The target is a metal-dependent transcriptional regulator from Eubacteriales, or possibly one domain of it.

Target sequence: MNQADKRYLEAIYIISMRHEHTRAVDIAKKVKVTRASVSRAIKRLEEQKLICVENKSITLTKIGLEKARKVYYKQVLLEHFFAKVINVSEEVAQKDAEGIKHYISDEVCLNIQKFLLDW

Starting minibinder: EELSYEEALEKLRKALYKNLKIEKGDELSEEEIKKEAERILEAVIKKYGSEEGKKELIDAFSGENIKPQADFSGGIVNIFFPDNKFLMVRV

In silico complex, binder last:
Amino acid sequence: MNQADKRYLEAIYIISMRHEHTRAVDIAKKVKVTRASVSRAIKRLEEQKLICVENKSITLTKIGLEKARKVYYKQVLLEHFFAKVINVSEEVAQKDAEGIKHYISDEVCLNIQKFLLDW
Amino acid sequence: EELSYEEALEKLRKALYKNLKIEKGDELSEEEIKKEAERILEAVIKKYGSEEGKKELIDAFSGENIKPQADFSGGIVNIFFPDNKFLMVRV
Repeated sequence: MNQADKRYLEAIYIISMRHEHTRAVDIAKKVKVTRASVSRAIKRLEEQKLICVENKSITLTKIGLEKARKVYYKQVLLEHFFAKVINVSEEVAQKDAEGIKHYISDEVCLNIQKFLLDW
Repeated sequence: EELSYEEALEKLRKALYKNLKIEKGDELSEEEIKKEAERILEAVIKKYGSEEGKKELIDAFSGENIKPQADFSGGIVNIFFPDNKFLMVRV
């Protein structure tokens, strides 16, 4: 699964926290890409059995949900660590988490998680 | 306008049940899923039982149509909400 597909899965996951049904236009706005790009991504994700599309409503499959969580987890973890423990602004925490999440090791994330559990 | 703590707990219980059914519905009976949801809810109550913790739970459900997503792995439950809010408990 390529990095662009990970971004689309993450977007669908985030949108699903407010809406039972996700539309291509919602994804385009969230990822800031064209509807044509979203249409191609939806085809790829459906072929990989990561999403289901019914009546223009997009939902995650069980496998799609598992992969989306993995992508989303690092962002949220780092963001909270930076905001709550390091005490930077929410804007800085979000931006820096986005910049680091692809480079930070699973070991560091695991230890941050353990630290936050007892915080 | 603002949810009570008890209303937020009930919303969380329903969300945990729904998420567990998706994740473990083919392994656990309906009754086992209800039990697991209650066990996780008790852990949330214990960890987030201070006035600040209760406010955090209520605030996580602020807004329209909040549908939390839960991750159940390794004895830890992460509960994700919109706007990068989350609760984390050891179970």

All structures and outcomes described here are computed predictions, and none was verified by measurement.

The first round changed K to Y at position 85 of the binder, in its third strand, where the lysine had no lasting contact with the target. With this substitution, the binder was predicted to grip the target worse. The tyrosine found no steady partner either, and contacts elsewhere with the target's K62, H19 and Y72 disappeared, so the cost was probably indirect.

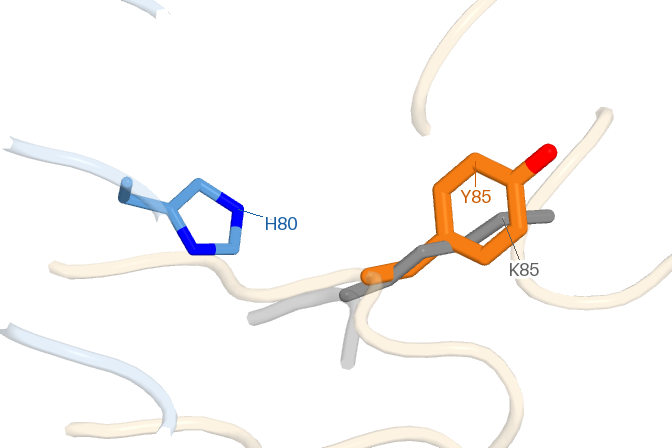
K to Y at position 85 near the target's H80, with the old side chain in gray, the new one in orange and target residues in blue. Only one of the repeated predictions is pictured each time, with dashes for its possible hydrogen bonds; the text counts only contacts that most of the models share.

Round two changed I to V at position 22, I to M at position 76 and P to R at position 82. In the first helix, I22 had grazed the target's K62 and L65. In the second strand, I76 had rested on the target's Q113 and L117, and P82 on its M17 and R18. The modeled complex suggested much looser binding than for the starting design. M76 kept the same partners and V22 had none, while R82 put a positive charge beside the target's R18, which lost its salt bridge to the binder's D83. Repulsion is a plausible cause, though no substitution was tested alone.

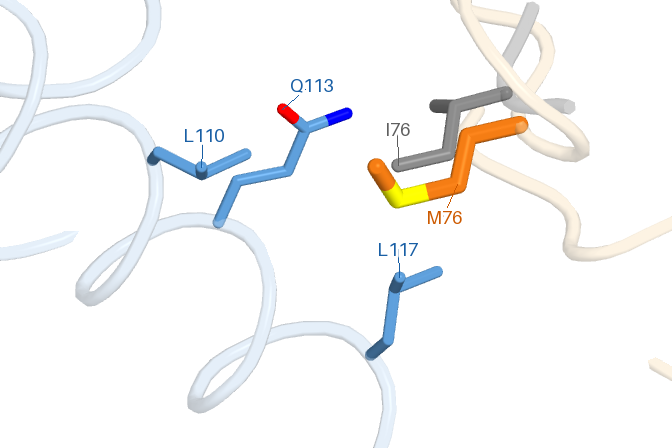
I to M at position 76, with the target's L110, Q113 and L117.

Round three changed E to R at position 56, in the third helix, and I to L at position 66, in a loop. E56 had only brushed the target's K84, and I66 its M17 and R18. Under these substitutions, predicted binding was worse. Both new side chains stayed marginal, and hydrogen bonds to the target's K62, S16 and H80 were lost elsewhere, for no evident reason.

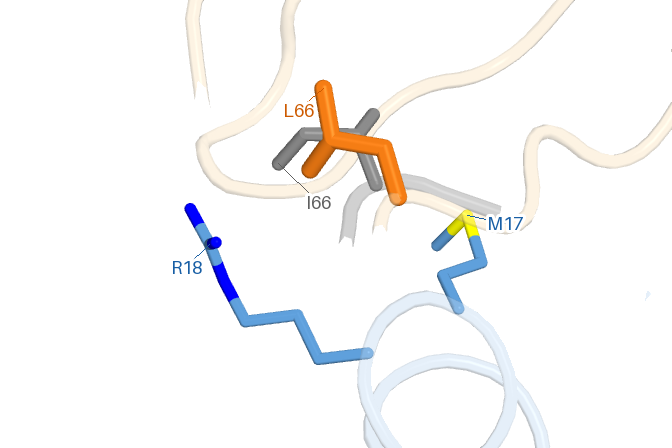
I to L at position 66, with the target's M17 and R18.

Round four changed N to R at position 84, a loop residue that had hydrogen-bonded to the target's Y72, E79 and H80. With this substitution, the binder was predicted to grip better, and it became the best design so far. The arginine lay along the target's Y72, Q75 and V76, formed a salt bridge with its E79 and hydrogen-bonded to its Q94. A long side chain ending in a positive charge probably suited this partly nonpolar, partly acidic patch.

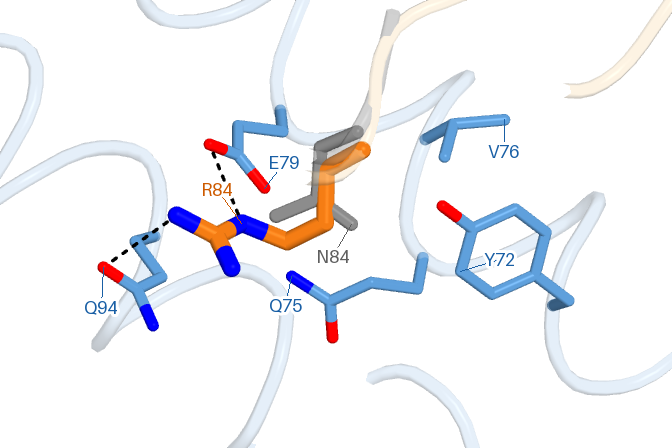
N to R at position 84, with the target's Y72, Q75, V76, E79 and Q94.

Round five changed A to D at position 70, in the first strand, where the alanine had lightly touched the target's R69. The model suggested looser binding than for the best design so far. D70 made a backbone hydrogen bond with that arginine, but the binder's D71 lost its salt bridge to it, apparently a poor trade.

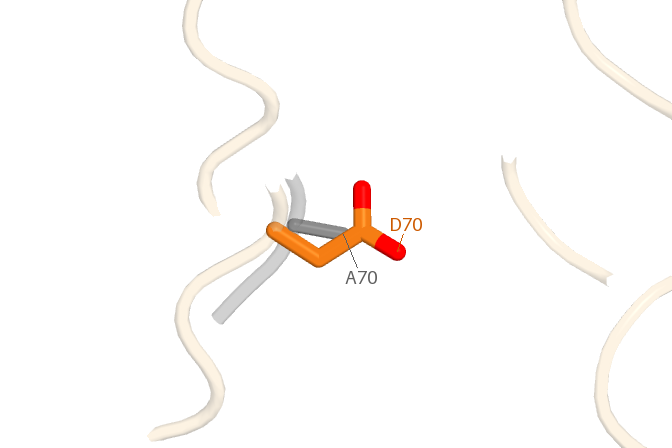
A to D at position 70, with no target residue near enough to be drawn.

Round six changed D to Y at position 83 and F to N at position 86. The loop residue D83 had formed a salt bridge with the target's R18, and F86, in the third strand, had covered the target's V76, L77 and H80. Under this pair, computed binding was far worse. Y83 hydrogen-bonded to the target's R18 and N86 to its H80, but the charge pairing and the contact with its L77 were gone. Either loss could have outweighed the new bonds.

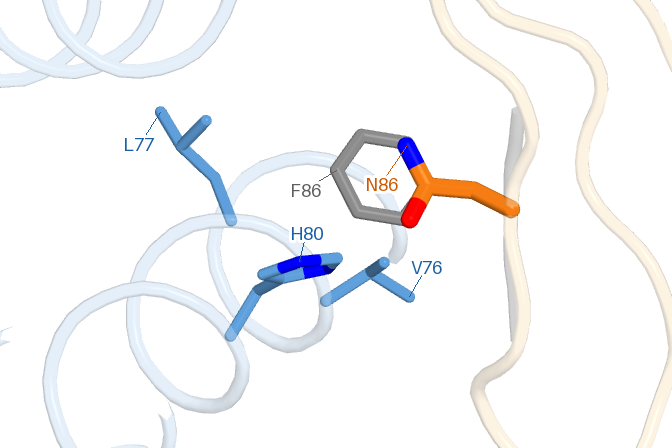
F to N at position 86, with the target's V76, L77 and H80.

Round seven changed I to Y at position 76, P to K at position 82 and R to M at position 90. I76 had touched the target's Q113 and L117, P82 its M17 and R18, and the third-strand R90 its L117 and D118. With these substitutions, the predicted grip was far worse. The binder could not be placed reliably, so there were no new contacts to interpret. A positive residue at position 82 had also featured in round two, but its role remained a guess.

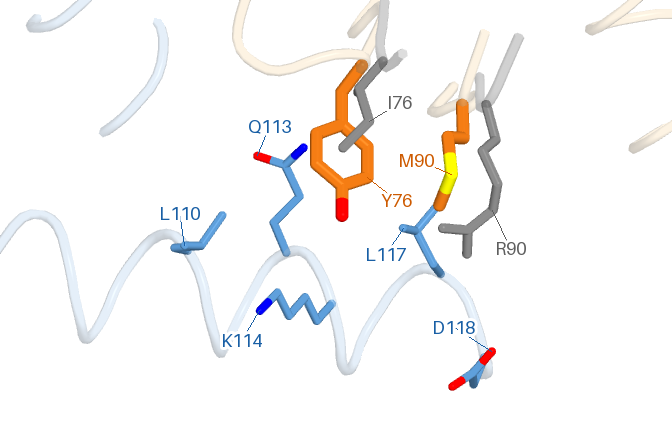
I to Y at position 76 and R to M at position 90, with the target's L110, Q113, K114, L117 and D118.

Round eight changed I to V at position 76 and F to L at position 80, both in the second strand. I76 had sat against the target's Q113 and L117, and F80 against its R69, Y72, Y73 and V76. The modeled complex suggested tighter binding, and both substitutions were carried forward with R84. The valine kept its partners, the leucine kept all but the target's V76, and the binder's M88 reached the target's L116. Smaller nonpolar side chains may have let the sheet settle more snugly, though their separate shares are unknown.

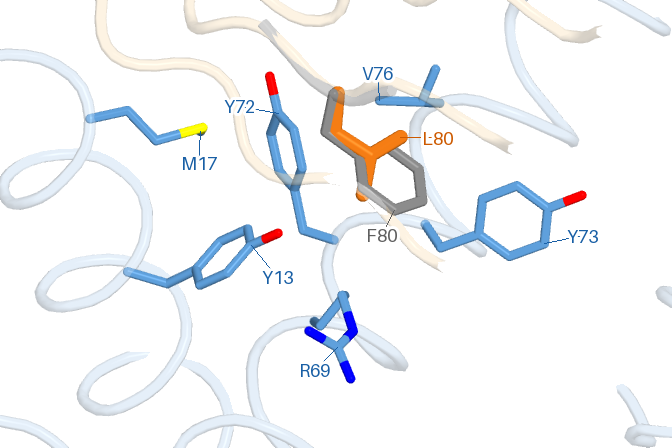
F to L at position 80, with the target's Y13, M17, R69, Y72, Y73 and V76.

Round nine changed E to D at position 23, in the first helix, and S to Q at position 73, in the first strand. E23 had skimmed the target's R69, while S73 had no steady partner. Under these substitutions, predicted binding was about the same, and neither was kept. D23 still skimmed that arginine, and Q73 only just reached the target's Y73 and Q113, probably too lightly to matter.

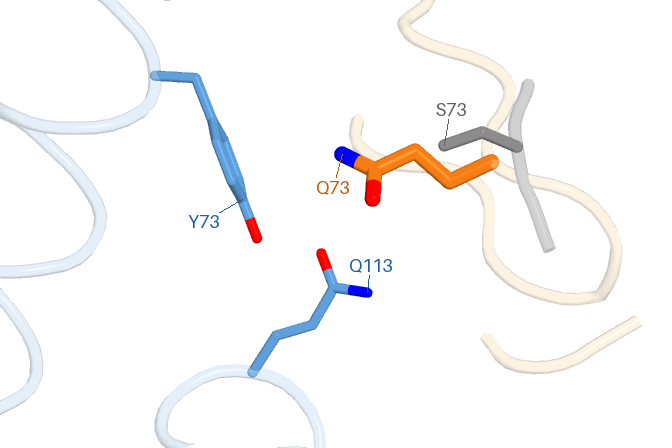
S to Q at position 73, with the target's Y73 and Q113.

Round ten changed G to N at position 63, a loop residue in faint contact with the target's R18. With this substitution, the binder was expected to grip about the same, and the glycine stayed. N63 had no lasting contact. The binder's E64 gained a salt bridge to the target's R18, while K67 ceased to lie against the target's M17, changes that may have cancelled out.

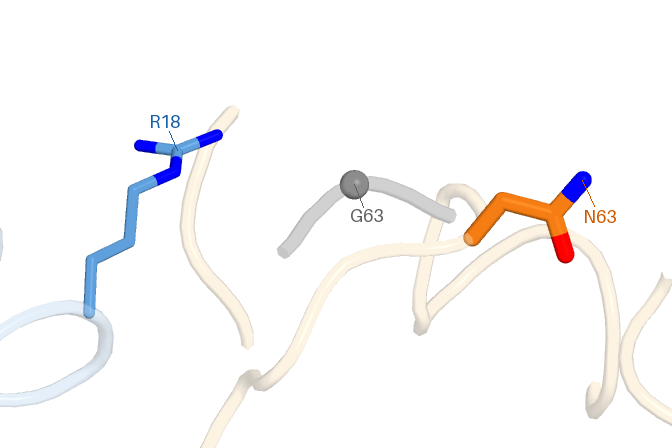
G to N at position 63, with the target's R18.

Round eleven changed L to H at position 80, where the leucine had nestled against the target's R69, Y72 and Y73. The model suggested much looser binding than for the best design so far. The histidine hydrogen-bonded to the target's Y13 but left its R69, and packing elsewhere against its Q113 and Y72 was reduced. A polar ring probably fitted this tyrosine-lined site less well than leucine.

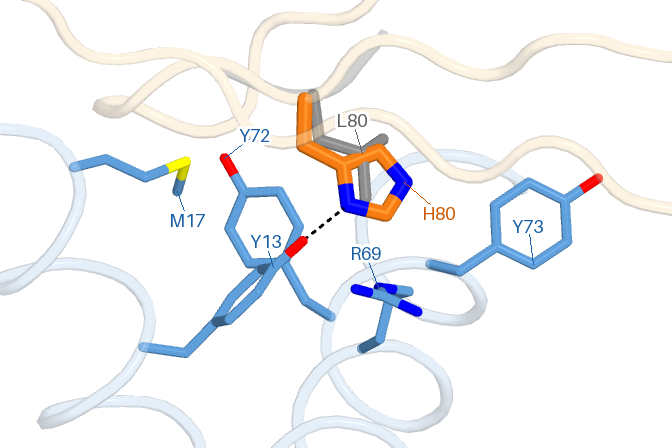
L to H at position 80, with the target's Y13, M17, R69, Y72 and Y73.

Round twelve changed R to A at position 90, where the arginine had leaned on the target's L117 and formed a salt bridge with its D118. Under this substitution, computed binding was essentially unaffected, and the arginine stayed. The alanine retained only a light touch on the target's L117, suggesting that the salt bridge was worth little, as is common for charge pairs exposed to water.

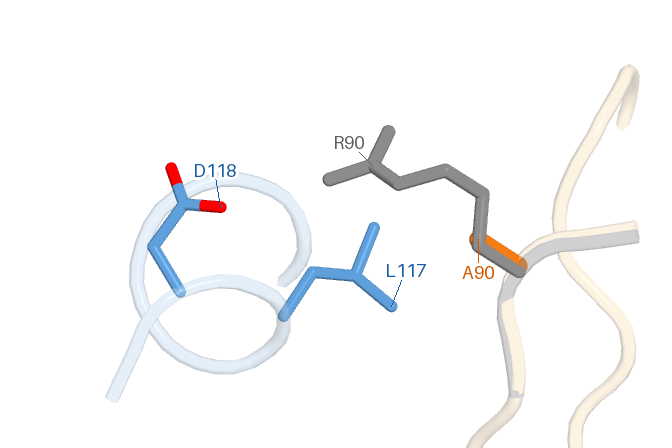
R to A at position 90, with the target's L117 and D118.

Round thirteen changed I to V at position 66, S to Q at position 73 and F to M at position 86. I66 had brushed the target's M17 and R18, S73 had no steady partner, and F86 had rested on the target's V76 and H80. With these substitutions, the binder was predicted to grip better, and all were kept. M86 lay against the target's Y73, V76 and L77. V66 and Q73 made only light contact, while the binder's E64 and N65 engaged the target's R18. Flexible methionine may have fitted the nonpolar patch better, but the loop contacts could also explain the gain.

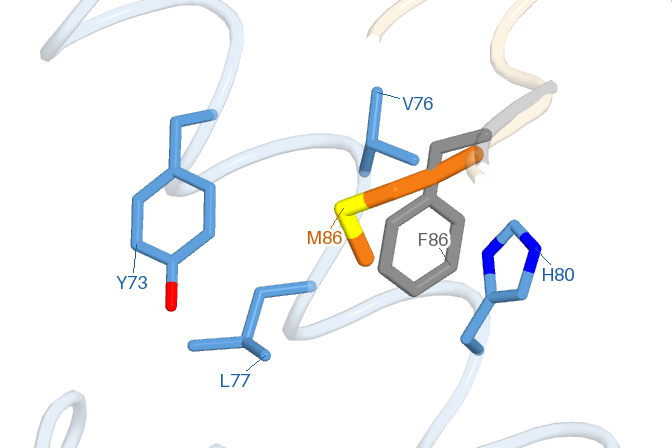
F to M at position 86, with the target's Y73, V76, L77 and H80.

Round fourteen changed V to I at position 76 and L to R at position 80. The valine had contacted the target's Q113 and L117, and the leucine its R69, Y72 and Y73. The modeled complex suggested far looser binding. R80 hydrogen-bonded to the target's Y13 but sat near its like-charged R69, which lost the salt bridge to the binder's D71. The arginine was the likelier culprit, given the histidine result, though it was not tested alone.

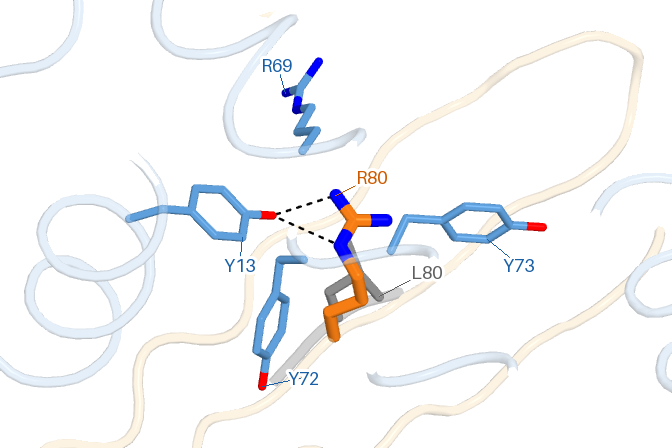
L to R at position 80, with the target's Y13, R69, Y72 and Y73.

Round fifteen changed E to Y at position 56, where the glutamate by then formed a salt bridge with the target's K84. Under this substitution, predicted binding was about the same, and it was not adopted. The tyrosine hydrogen-bonded to the target's H80 instead, apparently an even exchange.

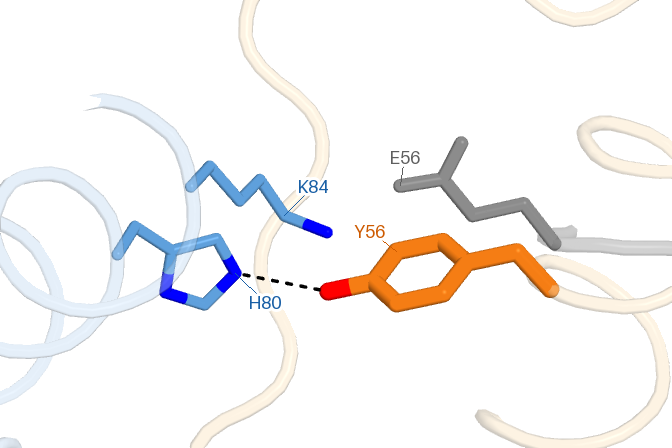
E to Y at position 56, with the target's H80 and K84.

Round sixteen changed Q to I at position 69, in the first strand, and N to E at position 78, in the second. Q69 had lain against the target's Y13 and M17, while N78 had touched its Y73 and hydrogen-bonded to its Q113. With this pair, the predicted grip was worse. Both new residues kept those partners and added hydrogen bonds, but the binder's D71 lost its salt bridge to the target's R69, and the binder's V76 left the target's Q113. Those losses may have outweighed the gains.

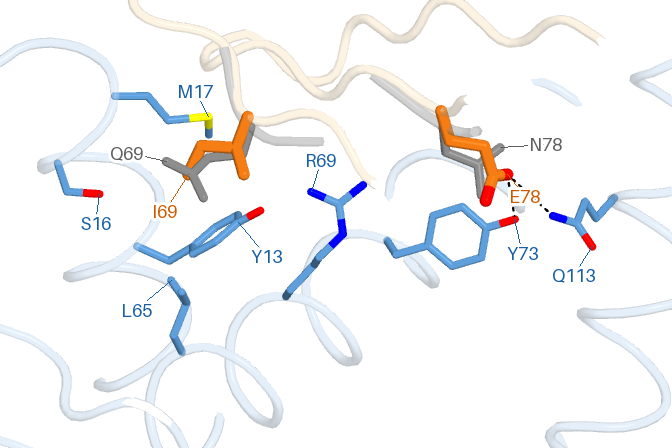
Q to I at position 69 and N to E at position 78, with the target's Y13, S16, M17, L65, R69, Y73 and Q113.

The best design overall came from round thirteen and differed from the start by carrying V66, Q73, V76, L80, R84 and M86. It was predicted to bind far better than the starting design, with a confidently modeled interface.

Final sequence: EELSYEEALEKLRKALYKNLKIEKGDELSEEEIKKEAERILEAVIKKYGSEEGKKELIDAFSGENVKPQADFQGGVVNILFPDRKMLMVRV

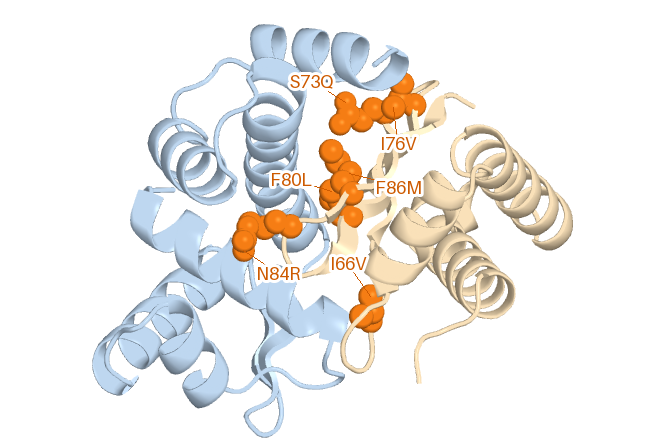
The whole final complex, with the target in pale blue, the binder in pale orange and the side chains that differ from the start as orange spheres.

The predictions favored a binder that laid moderately sized nonpolar side chains against the target's helices: leucine at position 80 against the target's R69, Y72 and Y73, methionine at 86 against its Y73, V76 and L77, and valine at 76 with methionine at 88 against its Q113 and L117. Around these, they favored arginine at 84 beside the target's E79, the only gain traced to a single substitution. They also favored designs that kept P82 and the salt bridges from the binder's D71 and D83 to the target's R69 and R18. Binder positions 56, 63 and 90 tolerated the single substitutions tried. The predictions argued against polar or charged residues at position 80, aspartate at 70 and tyrosine at 85, and, on the weaker evidence of combined substitutions, against positive charge at 82 or a small polar residue at 86. Added hydrogen bonds did not make up for losing both packing and a salt bridge.